The target was a bacterial cytotoxic translational repressor from a toxin-antitoxin stability system.

Target sequence: MDVIWQPKAVKQLKKIGDRSIQQRLLGASHGLAEFDSCSNIKPMVGHKYTHRFRVGDWRLLLNVFEEISIVSIEEVKKRDEHTY

Starting nanobody sequence: EVQLVESGGGLVQAGGSLRLSCAASGFTDDIDLVGWYRQAPGKQRVVVASILPLGLPTYPDSVKGRFTISRDNAKNTVYLQMNSLKPEDTAVYYCAKQEEVGNIVLLHWGQGTQVTVSS

Structure prediction before any mutation:
Amino acid sequence: MDVIWQPKAVKQLKKIGDRSIQQRLLGASHGLAEFDSCSNIKPMVGHKYTHRFRVGDWRLLLNVFEEISIVSIEEVKKRDEHTY
Amino acid sequence: EVQLVESGGGLVQAGGSLRLSCAASGFTDDIDLVGWYRQAPGKQRVVVASILPLGLPTYPDSVKGRFTISRDNAKNTVYLQMNSLKPEDTAVYYCAKQEEVGNIVLLHWGQGTQVTVSS
């Protein structure tokens, strides 16, 4: 799968400000190239994005286009006590 | 018009080294969101090095410590230094770069350069 980063997701990543967290998210995103073998991915029913990918206290919101072999990273969100 | 042109492939003995170049033209941004991929005969194309957002280089375990991605923004060129080459590194090597055009993200590919590692 080809992995692309949407500009919105890049901006959200930059806002984190913690380089250790940024590097963890970026390193984990490399594994999305092997989408079928990747753990911690769940489909999202009734959502504008197709899947979510959990990395520690963070998640990447994805659109997965299997027919054209693309994983698009749409947003970067923290899992907090509000569960957003 | 944006273009990516790979060069530097060839035949090399196992244990040897090669340096691939990817000349990028027509892009208006710095050379990041770029990667090197390889495709061996009958296999899927796989990533072997990337410059991710914030300029972070990443590698799969199969090449980590042997391959190094680097860039020269003044020349709009991305390099792949390949050391300690093995026969299993034989493949066509491609560079690919993400481009943002308005609200659309496009993925551009080069034509590829053959790397053959003999035992």

The site on the target comprised a strand from D2 to W5, a helical stretch bearing P7, V10, L13 and K14, and another bearing R19, Q22, Q23, L26, G27 and H30, with Q6 and E34 in loops. All structures and binding effects described here came from prediction, and none was measured. Each design made one or two swaps in the nanobody and was compared with the parent sequence, meaning the best sequence up to that point.

## Design 1: L56V

The swap L56V in CDR2 was predicted to be tolerated, ranking about level with the parent sequence, which was kept. Valine is a shorter hydrophobic residue than leucine, but neither version of the binder could be placed reliably on the target, so contacts could not be compared.

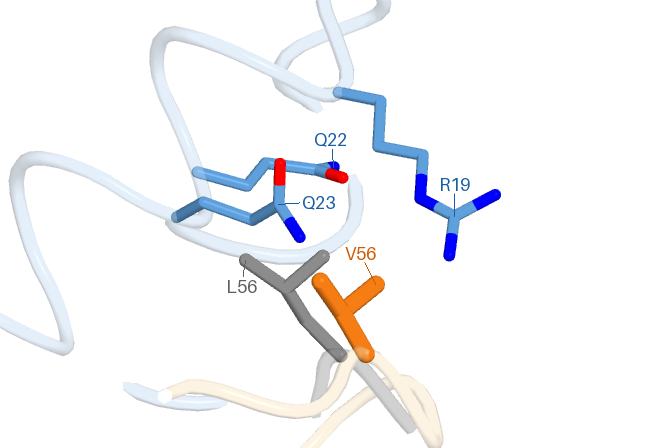
L56V near target R19, Q22 and Q23, with the old binder laid onto the new pose, the old side chain gray, the new one orange and target residues blue. These views use one predicted model apiece and draw its polar contacts as dashes; the discussion ignores those that don't recur across predictions.

## Design 2: Q98F

In CDR3, Q98F was predicted to be damaging and was dropped. An amide capable of hydrogen bonding gave way to an aromatic ring. With the binding geometry uncertain before and after, no contact explained the decline.

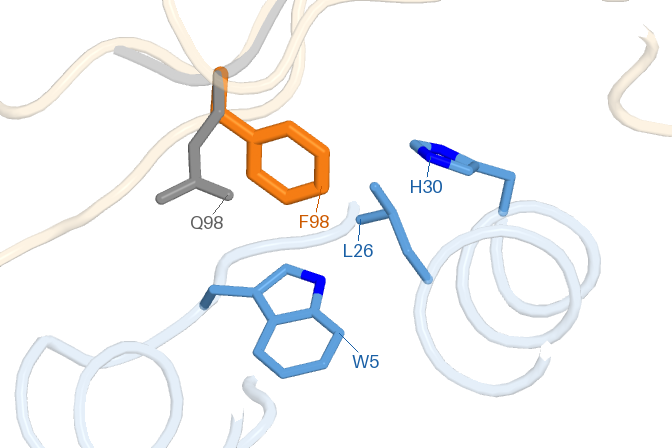
Q98F with target W5, L26 and H30, the old binder laid onto the new pose.

## Design 3: L54I

The prediction for L54I in CDR2 was a tolerated swap with no real gain, so leucine stayed. Isoleucine moved the side chain's branch point without changing its size, and the binder still lacked a dependable placement.

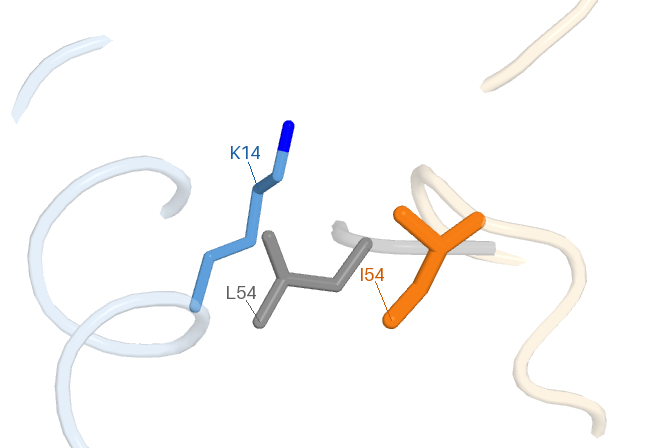
L54I with target K14, the old binder superimposed on the new pose.

## Design 4: E100R

Reversing a CDR3 charge with E100R was predicted to be damaging, and glutamate was retained. Neither complex was modelled firmly enough to tie the loss to a particular charge on the target.

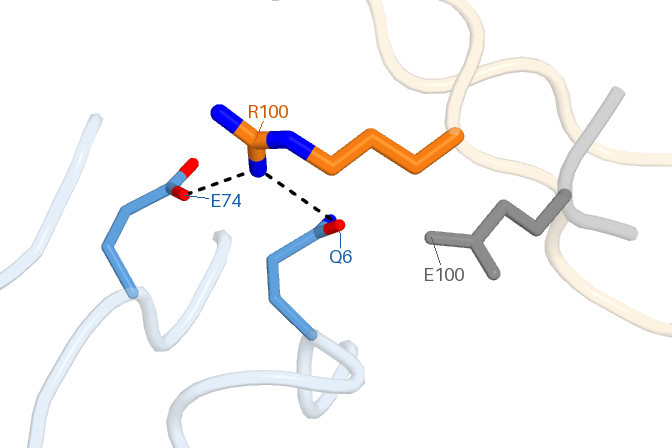
E100R with target Q6 and E74, the old binder laid onto the new pose.

## Design 5: Q98W

Q98W was predicted to be damaging and was set aside. Again there were no trustworthy contacts to read, although the results for phenylalanine and tryptophan together suggested that this CDR3 position disfavored large rings.

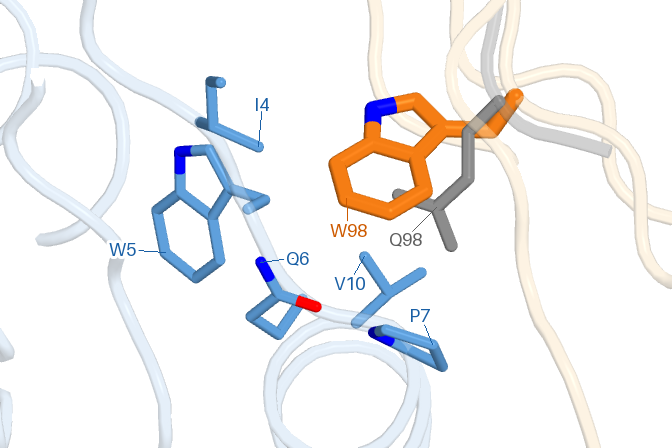
Q98W with target I4, W5, Q6, P7 and V10, the old binder overlaid on the new pose.

## Design 6: L56V and P57N

Together, L56V and P57N in CDR2 were predicted to be advantageous, and this design became the parent sequence. The binder now had a credible position on the target, with its V56 against target L26, a natural hydrophobic pairing. Binder N57 made no lasting contact.

Since L56V alone had changed little, the gain appeared to require P57N, either by itself or with valine. Proline restricts the backbone, so its removal may have let the loop settle.

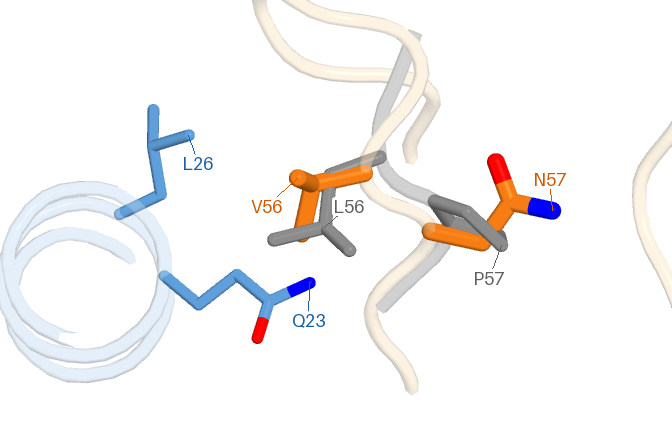
L56V and P57N with target Q23 and L26.

## Design 7: S50N and L107I

Combining S50N in CDR2 with L107I in CDR3 was predicted to be damaging, and neither was kept. In the parent sequence, S50 had only grazed target H30, while L107 rested against target D2. The variant could no longer be placed with confidence. A bulkier asparagine or a differently branched isoleucine might have spoiled the fit, but their effects could not be separated.

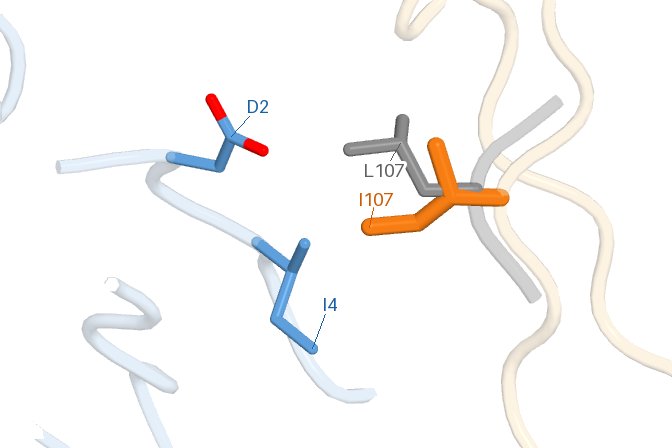
L107I with target D2 and I4.

## Design 8: V105W and L107I

The CDR3 pair V105W and L107I was also predicted to be damaging and was discarded. Binder V105 and L107 had lain along the target strand, at I4 and D2 respectively, and the swaps left the complex uncertain. Tryptophan may have been too large. L107I was a suspect too, being shared with the previous design, but it was never tried alone.

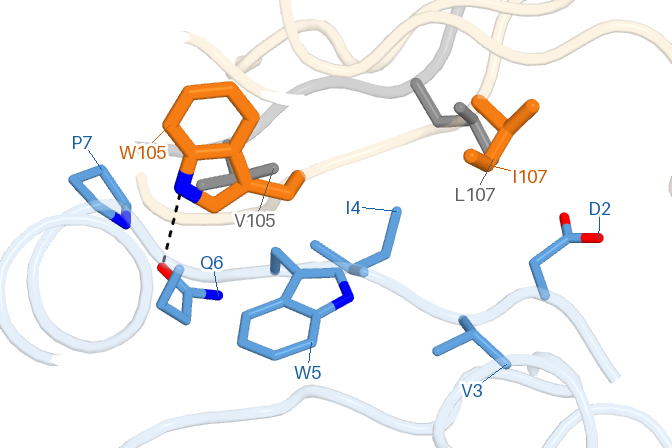
V105W and L107I with target residues D2 through P7.

## Design 9: Q98L

Q98L was predicted to be severely damaging, so the parent sequence stood. Binder Q98 had leaned on target I4 and formed a hydrogen bond to the backbone of target W5. With leucine, no reliable arrangement remained. Leucine, like phenylalanine and tryptophan earlier, lacks glutamine's amide, suggesting that this position needed a well-placed polar group to meet the strand's backbone.

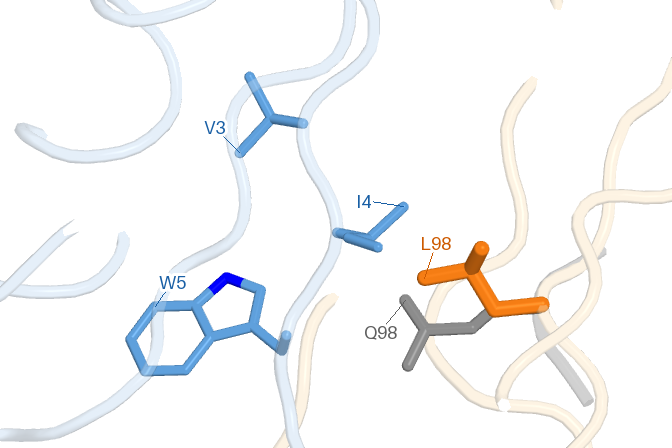
Q98L with target V3, I4 and W5, the variant laid onto the earlier design's pose.

## Design 10: L33D and L54I

Making L33D in CDR1 alongside L54I in CDR2 was predicted to be highly damaging, and both were rejected. Binder L33 had touched target W5, and binder L54 had touched target K14 and Q22, whereas the variant had no convincing placement.

Putting a charged aspartate against tryptophan's ring seemed the likelier cause, because burying a charge is costly. However, L54I had been tolerated only in an earlier sequence whose position was already uncertain, so it could not be cleared.

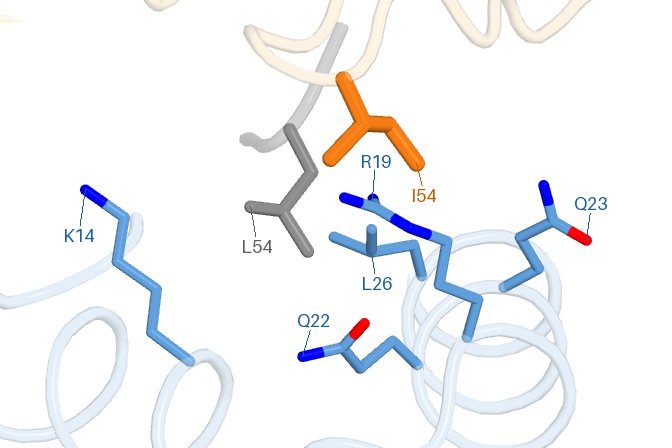
L54I with target K14, R19, Q22, Q23 and L26, the variant overlaid on the earlier design's pose.

## Design 11: L52M and E100M

L52M in CDR2 and E100M in CDR3 were predicted to be tolerated as a pair, leaving the parent sequence in place. Binder M52 kept leucine's contact with target L26 and also reached target W5, while M100 lay against target P7 as glutamate had. Elsewhere, binder S50 gained a hydrogen bond to target H30, and binder V105 met target Q6. These added contacts did not translate into a better ranking.

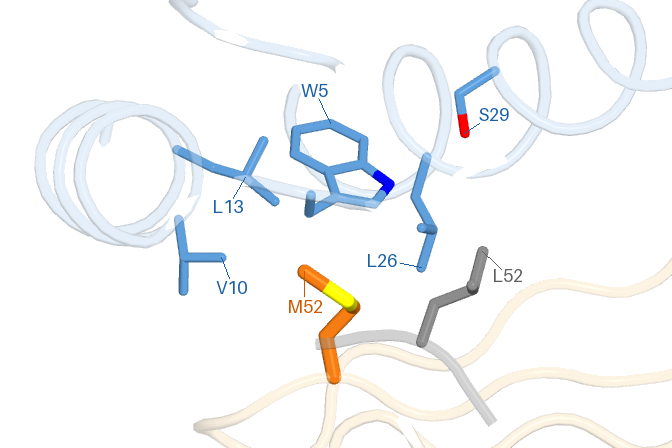
L52M with target W5, V10, L13, L26 and S29.

## Design 12: E100F

An aromatic swap, E100F, was predicted to be tolerated but offered no clear benefit and was not adopted. The ring took over glutamate's contact with target P7, which implied that the negative charge was dispensable. The binder also gained hydrogen bonds from S50 to target H30 and from the L54 backbone to target R19, and its V105 touched target Q6.

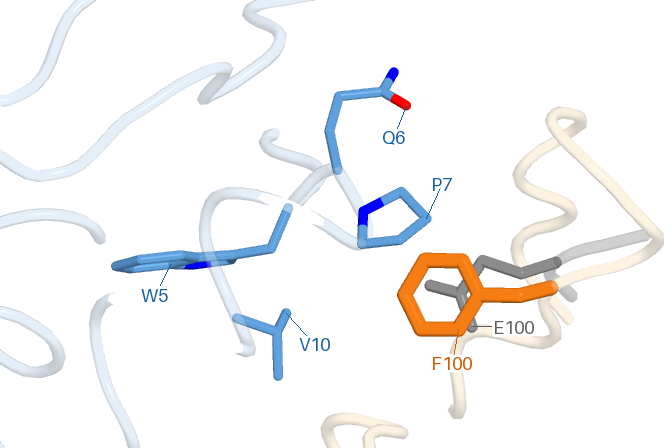
E100F with target W5, Q6, P7 and V10.

## Design 13: L107A

Shortening a CDR3 side chain through L107A was predicted to be severely damaging, and leucine was kept. L107 had sat against target D2, and with alanine the binder's position became doubtful. A methyl group was probably too small to cover that end of the strand or to support the CDR3 loop.

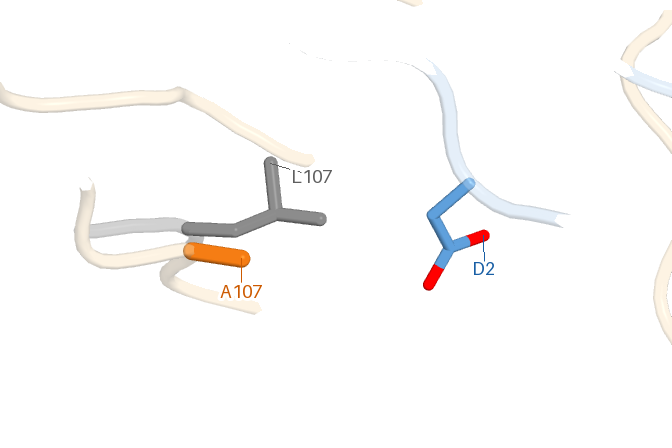
L107A with target D2, the variant laid onto the earlier design's pose.

## Design 14: E100Y

E100Y was predicted to be tolerated, roughly matching the parent sequence without replacing it. Tyrosine preserved the contact with target P7 and added a hydrogen bond to the backbone of target W5. That bond may have done little more than replace bonds to water.

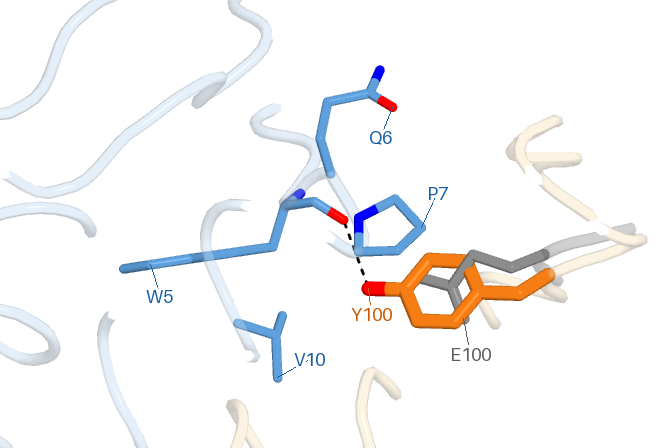
E100Y with target W5, Q6, P7 and V10.

## Design 15: P53V

In CDR2, P53V was predicted to be strongly advantageous and entered the parent sequence. Proline had contacted target V10 and L26, whereas valine lay against target K14, whose long hydrocarbon stem suits a nonpolar neighbor.

The surrounding binder residues shifted too. D32 formed a salt bridge with target K14, L52 met that lysine as L54 left it, and S50 gained a hydrogen bond to target H30. The benefit may therefore have come from a rearranged loop as much as from valine's own contact.

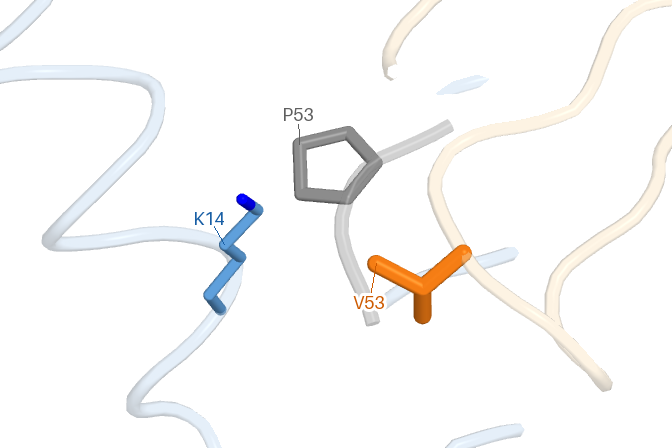
P53V with target K14, the old binder superimposed on the new pose.

## Design 16: T58Y

T58Y in CDR2 was predicted to be advantageous and was carried forward. Threonine had touched target Q23, L26 and G27, while tyrosine covered L26, G27 and H30. Glycine leaves an open patch on a helix, and a flat ring plausibly filled it while reaching the histidine.

Binder L52 moved from target K14 to target W5 and L26, and the backbone hydrogen bond to target R19 passed from binder L54 to G55. The salt bridge between binder D32 and target K14 disappeared, suggesting that it had not been essential.

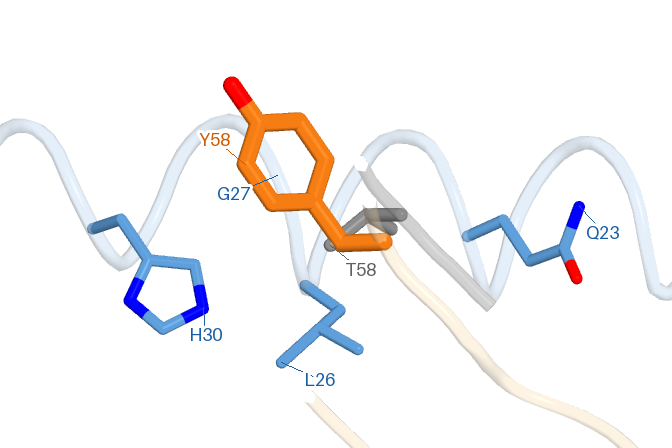
T58Y with target Q23, L26, G27 and H30.

## The resulting interface

Design 16 was the best overall. Carrying P53V, L56V, P57N and T58Y, it ranked far above the start and had a confidently predicted interface.

Final nanobody sequence: EVQLVESGGGLVQAGGSLRLSCAASGFTDDIDLVGWYRQAPGKQRVVVASILVLGVNYYPDSVKGRFTISRDNAKNTVYLQMNSLKPEDTAVYYCAKQEEVGNIVLLHWGQGTQVTVSS

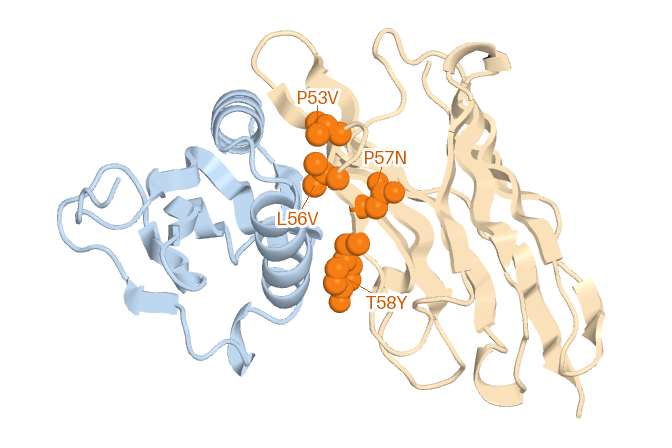
The whole final complex, with the target pale blue, the binder pale orange and side chains that differ from the start as orange spheres.

Along the target strand, the predictions favored glutamine at binder position 98, contacting target I4 and W5 and bonding to the W5 backbone, and leucine at 107 against target D2. Binder V105 covered target I4, and binder L33 covered target W5 and V10. Position 100, beside target P7, accepted glutamate, methionine, phenylalanine or tyrosine.

Across the helices, they favored a largely nonpolar CDR2 surface: L52 at target W5, L13 and L26, V53 at target K14, V56 at target Q22, Q23 and L26, and the Y58 ring over target G27. Target H30 met framework V47 and a hydrogen bond from binder S50, while the backbone of binder G55 and N57 bonded to target R19 and Q23, respectively.

The predictions argued against proline at binder positions 53 and 57, leucine or large rings at 98, alanine at 107 and, in the starting sequence, arginine at 100. S50N, V105W, L107I and L33D also warranted caution, although each was tried only as part of a pair.